# Reshaping a Helical Minibinder on a DinB-like Domain

## The surface and the starting design

The target is a DinB-like domain-containing protein from Cytophagales. The binder covers a surface built from several helices and two loops. One loop, Thr90 to Pro97, mixes lysines with nonpolar residues; the other, Phe140 to Arg147, places Arg141 and Arg147 beside Pro143 and Leu144. Between them lie helical residues of three kinds: the greasy Phe51, Leu83 and Phe156, the basic Lys63 and Lys80, and the histidines His48, His160, His163 and His164.

The binder is a 73-residue minibinder with three helices. All structures and all effects on binding given here are computed, read from a structure prediction model's assessment of the interface; nothing is measured, and whether any design really binds is unknown.

Target sequence: MEPGLKKYFDQLEENKKVTWQMLEGVDADMFQWKKDEHTWSLSQVMDHVIFSEASALRYCQKKMLAGDQIPDATLFNTVKIRLYFWALQTKLKFKAPKPISKPDNSKSVEELKDLWNQTRTDYIGFLDNYPDKYLNKAVFRHPLAGRIRLDEMLRFLNTHIIHHQYQINRIIDSYERVS

Starting binder sequence: NLEEEREEEERAIAEAIEFYARELAAAIAAGDRDGIIAAGLMLFMNITPAADPDPDGLPSPRHLFLRSFFRNN

The starting design is the first current lead. Each mutant is compared with the lead of the moment and replaces it only if predicted to be better.

## Pro49His

The mutant Pro49His, a single mutation on helix 2 of the binder, is predicted to bind more tightly than the starting design and becomes the current lead. Pro49 makes only slight contact with the target's Lys80. His49 hydrogen-bonds to Arg141 and to the backbone of Pro143, and lies against both residues. The likely reason is that histidine offers polar groups where proline's side chain has none.

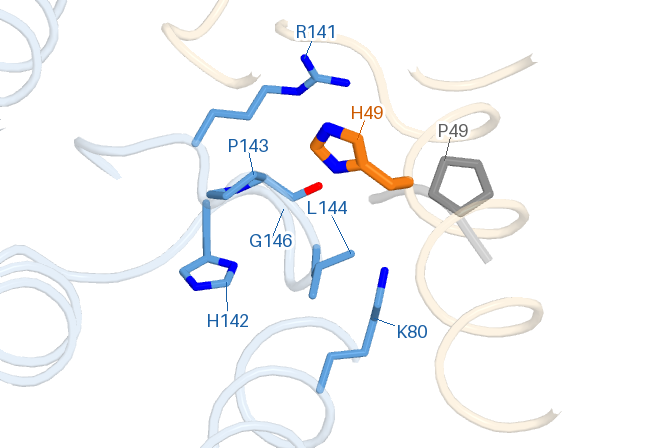
Pro49His in close-up, with the old side chain gray, the new one orange and target residues such as Arg141, Pro143 and Leu144 blue. Throughout, dashed lines are the polar contacts of just the one model drawn; only those that persist from model to model count as bonds in the text.

## Met45Trp + His49Tyr + Asp52Tyr

This mutant puts three aromatic residues at the end of helix 2 and in the loop after it. It is predicted to bind much more weakly, so the Pro49His design stays the lead. In that lead, Met45 covers Lys80 and Leu144, His49 holds Arg141 and Pro143, and Asp52 forms a salt bridge with Arg147. The model settles on no reliable placement for the mutant, so its contacts cannot explain the result, nor can the mutations be separated.

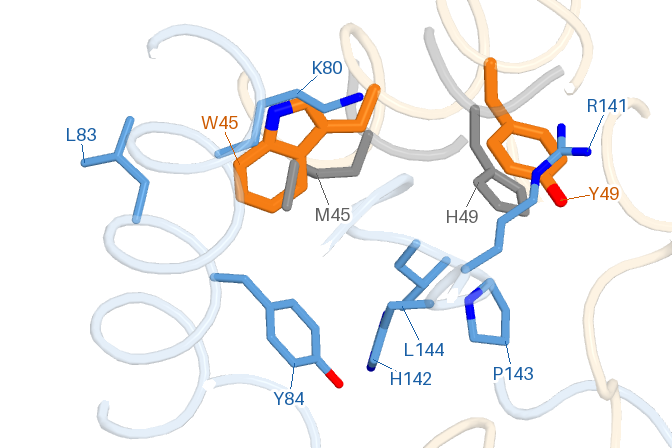
Met45Trp and His49Tyr, shown near Lys80, Tyr84, Arg141 and Leu144 of the target.

## Phe44Trp + Pro55Thr + Pro61Tyr

Here one mutation falls on helix 2 and two fall in the loop that follows. Together they are predicted to be strongly deleterious, and the lead is unchanged. Trp44 keeps Phe44's contact with the target's Phe76, but Thr55 loses most of Pro55's contact with Arg147, and Tyr61 finds only slight contacts. The binder also shifts, and its Glu9 loses a salt bridge with Arg141. Which mutation causes the shift is not resolved.

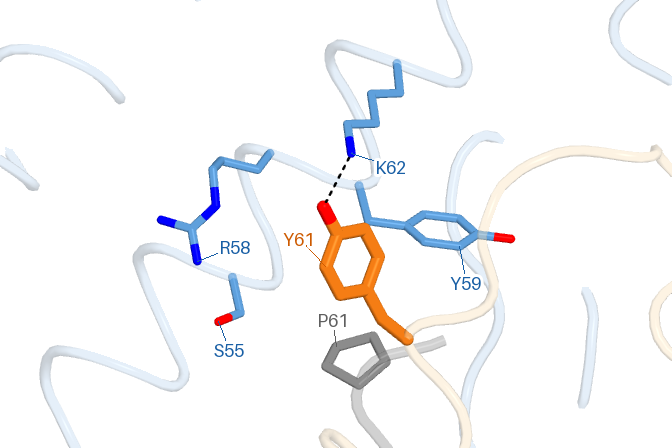
Pro61Tyr, shown with Ser55, Arg58, Tyr59 and Lys62 of the target.

## Ser60Arg + Phe65Ala + Ser68Val

With one mutation in the loop and two on helix 3, this mutant's modelled interaction gets much weaker, and it is set aside. Arg60 brings positive charge close to the target's Arg141. Ala65 gives up Phe65's broad contact with Ser52, Pro143, Phe156, Leu157 and His160, while Val68 loses Ser68's hydrogen bonds to His48, His160 and His164. The pose shifts too. Loss of nonpolar bulk at position 65 probably contributes, though the combination cannot prove it.

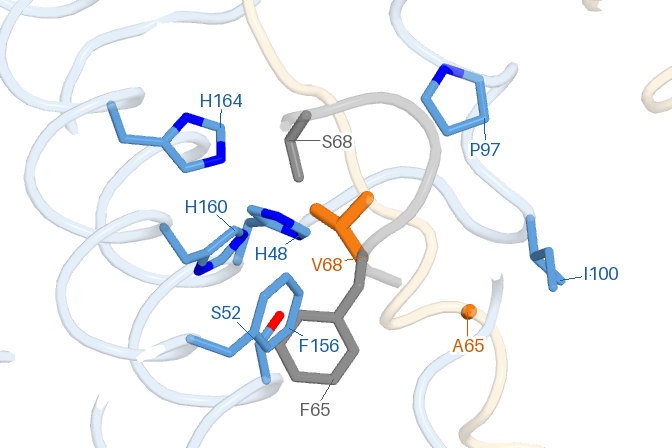
Phe65Ala and Ser68Val, shown near His48, Ser52, Phe156, His160 and His164 of the target.

## Thr48Ile + Arg62His + Phe70Ser

These mutations lie on helix 2, on helix 3 and in the tail after it. Predicted affinity is much lower, and the lead stays in place. Ile48 still rests on Phe76 and Lys80 but loses the hydrogen bond to Lys80. His62 keeps Arg62's contacts with Pro143. Ser70 trades nonpolar contact with Phe94 and Ala96 for hydrogen bonds, perhaps a poor exchange because serine is small and polar. The mutations are not tested apart.

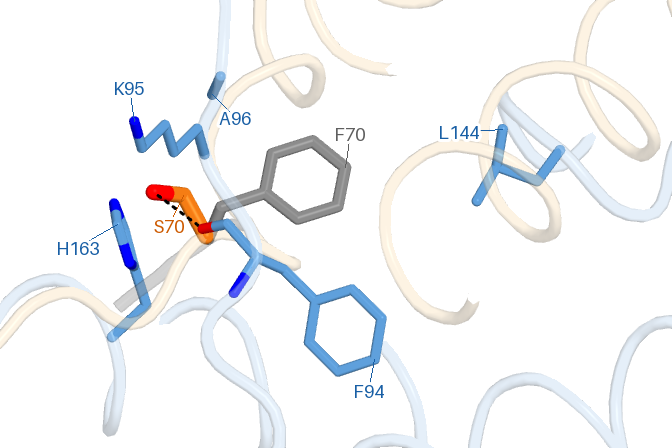
Phe70Ser, shown near Phe94, Lys95, Ala96 and His163 of the target.

## Arg62Tyr + His63Ile + Leu64Val

This mutant changes three neighbors at the start of helix 3. It is predicted to be beneficial, and all three mutations are carried forward in a new current lead. Tyr62 still lies on Pro143 but loses Arg62's hydrogen bond to that residue's backbone. Val64 keeps the contact with Phe51 and Ser52. Ile63 reaches Ile100, where His63 had no steady partner; this added nonpolar contact may help, but the gain belongs to the trio.

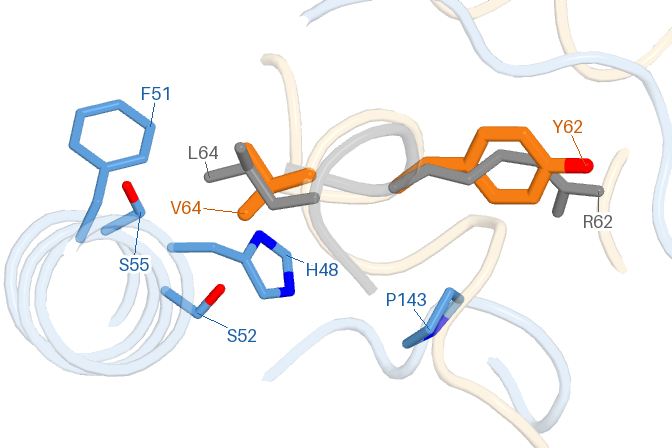
Arg62Tyr and Leu64Val, shown near His48, Phe51, Ser52 and Pro143 of the target.

## Asp54Gln

This single mutation in the loop between helices 2 and 3 is predicted to be harmful, so Asp54 stays. In the lead, Asp54 hydrogen-bonds to the target's Tyr59 and forms a salt bridge with Lys63. Gln54 loses both and instead leans on Arg141. Glutamine is similar in size but uncharged, which suggests that the negative charge matters beside Lys63.

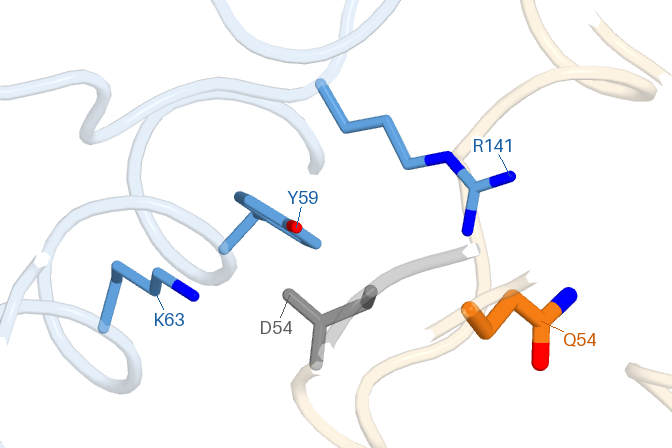
Asp54Gln, shown with Tyr59, Lys63 and Arg141 of the target.

## Phe65Asn

Phe65Asn, alone on helix 3, is predicted to bind more weakly than the lead, which is kept. Phe65 fills a patch formed by Ser52, Pro143, Phe156, Leu157 and His160. Asn65 leaves it, keeping only slight contact with Pro99 and Ser101 as the pose shifts. A small polar side chain is probably a poor substitute for an aromatic ring in this largely nonpolar patch.

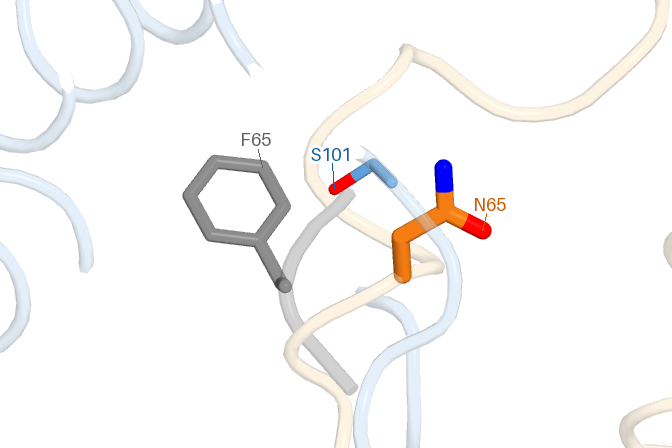
Phe65Asn, with the old binder laid onto the new pose, near Ser101 of the target.

## Asp52Ile + Phe65Ile + Arg71Tyr

This mutant alters the loop, helix 3 and the tail, and is predicted to be severely harmful; the lead does not change. Ile52 touches Phe76 but loses Asp52's salt bridge with Arg147 and hydrogen bond to Asn77. Ile65 retains Ser52, Pro143 and Phe156 but not Leu157 or His160. Tyr71 gains contacts with His38, Lys98 and Pro99. The lost charge pairing at Arg147 is one plausible cause among three mutations.

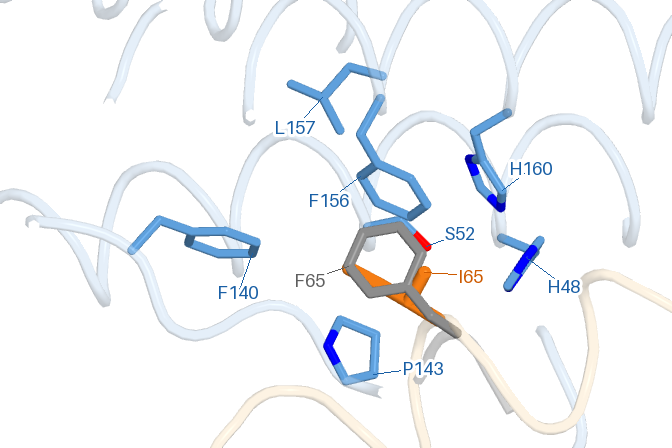
Phe65Ile, shown near Ser52, Pro143, Phe156, Leu157 and His160 of the target.

## Leu2Pro + Met45Asp + Arg67Gly

One mutation on each helix makes up this mutant. It is predicted to be neutral overall, and the lead is retained. Leu2 and Arg67 make only slight contacts to begin with, and their replacements add nothing firm. Asp45 keeps Leu144 but gives up Met45's contacts with Lys80 and Tyr84. The contacts do not show why that loss carries no visible cost.

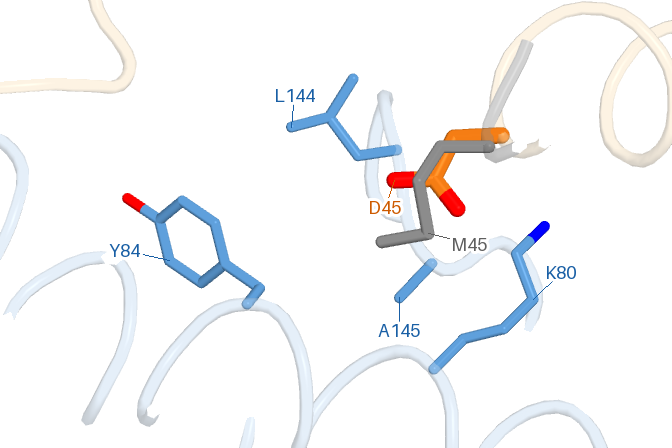
Met45Asp, shown near Lys80, Tyr84, Leu144 and Ala145 of the target.

## Pro55Glu + Ile63Met + Phe70Asp

Spread over the loop, helix 3 and the tail, these mutations leave predicted affinity about where it was, and none is carried forward. Glu55 loses Pro55's contact with Arg147, Met63 holds Ile100 only loosely, and Asp70 has no steady partner. His49 gains hydrogen bonds to Arg141 and the backbone of Pro143, while Asp54 loses its salt bridge with Lys63. Gains and losses may offset each other.

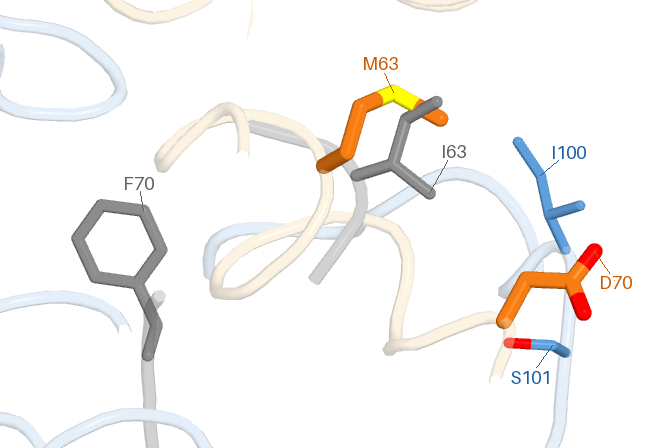
Ile63Met and Phe70Asp, with the old binder laid onto the new pose, near Ile100 and Ser101 of the target.

## Phe19Leu + Leu58Phe + Arg67Lys

This mutant changes helix 1, the loop and helix 3, and its modelled interaction gets weaker, so the lead remains. Leu19 keeps Lys95 and Pro97 but loses Ala96. Phe58 keeps Lys62 and Lys63 but loses Tyr59. Lys67 gains contact with Trp40 and Pro99, which evidently does not make up the difference. The contacts do not single out one mutation.

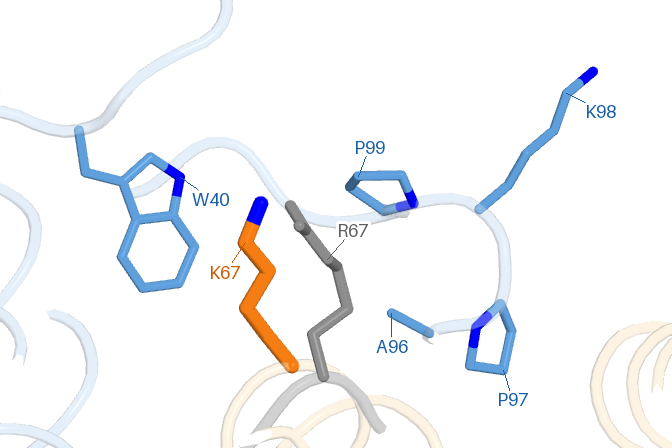
Arg67Lys, shown with Trp40, Pro97, Lys98 and Pro99 of the target.

## Tyr20Leu + Asp52Gln + Phe70Leu

Here the mutations fall on helix 1, in the loop and in the tail. The mutant is predicted to bind far more weakly and is not adopted. In the lead, Tyr20 hydrogen-bonds to the backbone of Lys95 and covers Pro97, Asp52 pairs with Arg147, and Phe70 has only slight contact with His163. The model gives no dependable pose for the mutant, so its new contacts explain nothing.

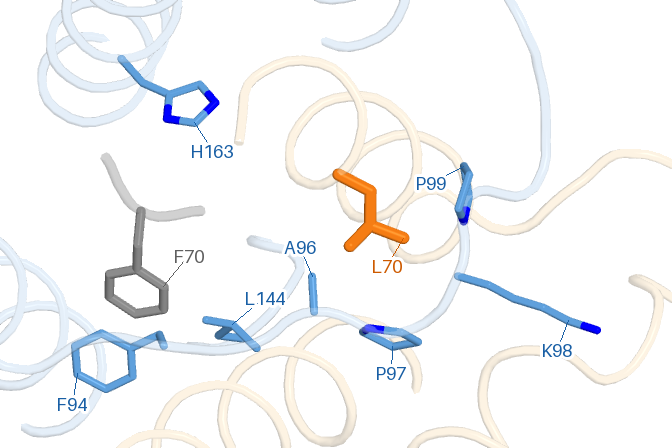
Phe70Leu, with the variant laid onto the earlier design's pose, near Phe94, Ala96, Pro97 and His163 of the target.

## Phe19Ile

Phe19Ile, tested alone on helix 1, is predicted to be deleterious, and the lead keeps Phe19. The aromatic ring spans Lys95, Ala96 and Pro97; Ile19 holds only Pro97. The likely reason is size, since isoleucine has less surface to lay across this loop. Gains elsewhere, including contact between Glu23 and Lys95, do not compensate.

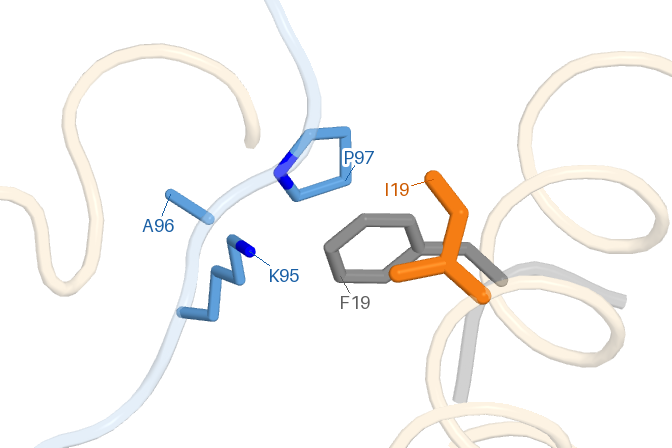
Phe19Ile, shown with Lys95, Ala96 and Pro97 of the target.

## Leu41Phe + Pro53Ala + Phe65His

Mutations on helix 2, in the loop and on helix 3 combine in this mutant, which is predicted to bind more weakly. The lead is unchanged. Phe41 adds Ala87 to Leu41's contacts with Leu83 and Phe94, and Ala53 changes little. His65 gains a hydrogen bond to His48 but abandons the patch around Phe156 and Leu157. That lost nonpolar contact may outweigh the new bond, although position 65 is not isolated here.

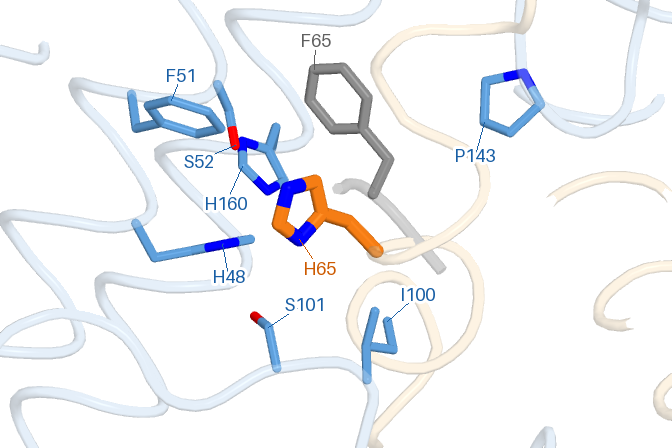
Phe65His, shown near His48, Phe51, Ser52, Pro143 and His160 of the target.

## Arg67Asp + Phe70Tyr + Arg71Lys

This mutant changes the end of helix 3 and the tail. Predicted affinity is higher, and all three mutations enter the new current lead. Asp67 hydrogen-bonds to His48 and His164, where Arg67 had only slight contacts nearby. Tyr70 rests on His163. Lys71 covers Leu88 and Phe94 and hydrogen-bonds to the backbone of Thr90 and Leu92. The added polar contacts plausibly help, but credit cannot be divided among the three.

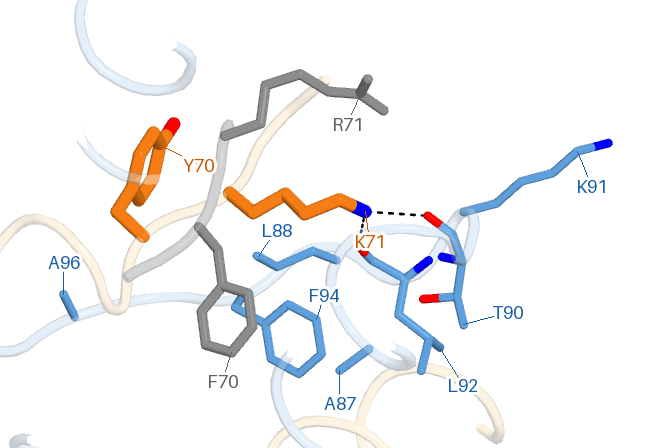
Phe70Tyr and Arg71Lys, shown near Leu88, Thr90, Leu92, Phe94 and Ala96 of the target.

## Pro61Phe + Tyr62Gln + Asn72Gly

This mutant changes the end of the loop, the start of helix 3 and the tail. It is predicted to be strongly harmful, and the lead stands. Phe61 gains contact with Ser52 and Ala56, yet Gln62 loses Tyr62's hold on Pro143 and Gly72 has no steady partner. Nearby, Asp54 loses its hydrogen bond to Tyr59. These losses fit the direction of the result but do not clearly account for its size.

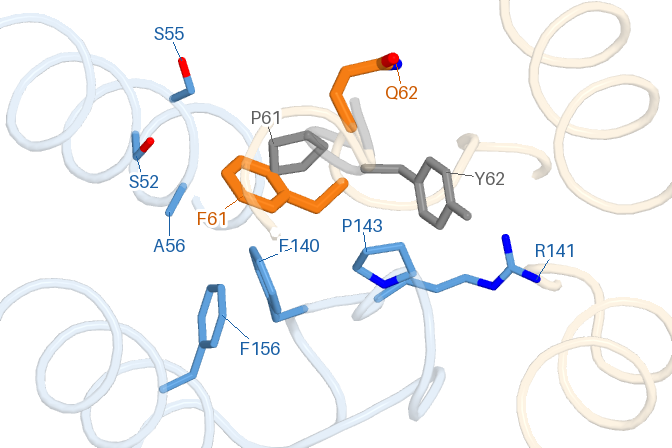
Pro61Phe and Tyr62Gln, shown near Ser52, Ala56, Phe140, Arg141 and Pro143 of the target.

## Asp56Ser

Asp56Ser, a single loop mutation, is predicted to be harmful, and Asp56 is kept. Asp56 forms a salt bridge with the target's Lys63; Ser56 makes only slight contact there. Serine is neutral and shorter, so the lost charge pairing is the likely reason. Asp67's hydrogen bonds to His48 and His164 also disappear in this model.

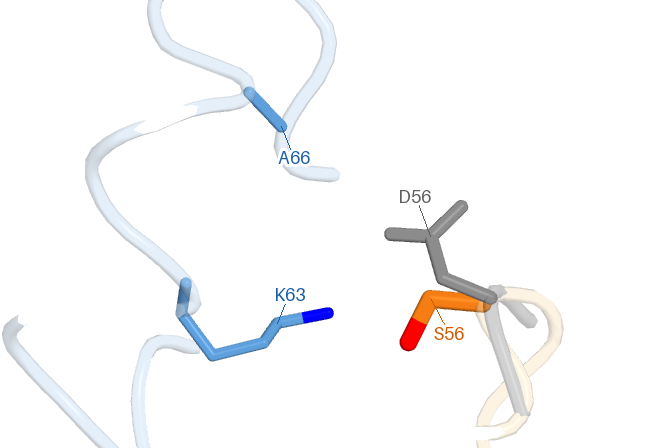
Asp56Ser, shown with Lys63 and Ala66 of the target.

## The overall best design

The best design overall is the lead that carries Pro49His, Arg62Tyr, His63Ile, Leu64Val, Arg67Asp, Phe70Tyr and Arg71Lys. It is predicted to bind much more tightly than the starting design.

Final binder sequence: NLEEEREEEERAIAEAIEFYARELAAAIAAGDRDGIIAAGLMLFMNITHAADPDPDGLPSPYIVFLDSFYKNN

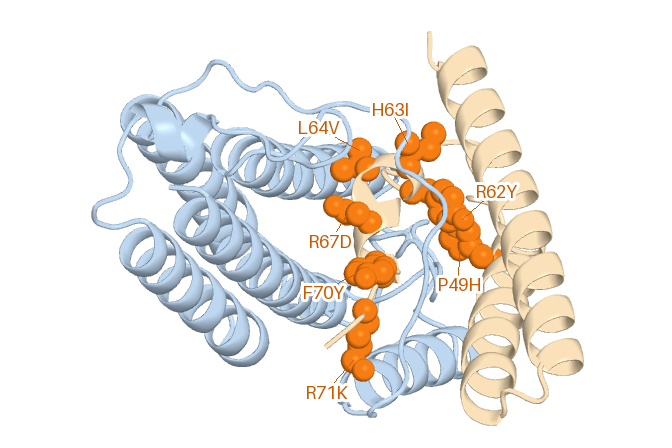
The whole final complex, with the target pale blue, the binder pale orange and the side chains that differ from the start shown as orange spheres.

## What this target wants from a binder

The predictions favor acidic side chains facing the target's basic residues. The clearest cases are binder positions 54 and 56, both near Lys63, where single mutations to neutral residues weaken the modelled interaction. Asp52, beside Arg147, probably belongs with them, but its replacements by Tyr, Ile and Gln were all tested in combinations.

They also favor large aromatic side chains at two places. Phe65 fills the patch around Phe156 and Leu157: Asn alone is predicted to be worse, and mutants containing Ala, Ile or His there also fall short. Phe19 covers Lys95 to Pro97, where Ile alone is worse and Leu is worse in company.

At position 49, histidine suits the polar and nonpolar mix of Arg141 and Pro143. On helix 3, the set Tyr62, Ile63 and Val64 is favored as a group facing Pro143, Ile100 and Phe51. Asp67, Tyr70 and Lys71 are likewise favored together, near the histidines and the Thr90 to Phe94 loop; their separate contributions remain unknown.

The predictions advise against neutralizing the acids near Lys63 and against shrinking Phe19 or Phe65. More tentatively, they caution against placing positive charge beside Arg141, as in the Ser60Arg combination, and against crowding aromatics into positions 45, 49 and 52 at once. New contacts alone are no guarantee: several mutants gain some and are still predicted to bind more weakly.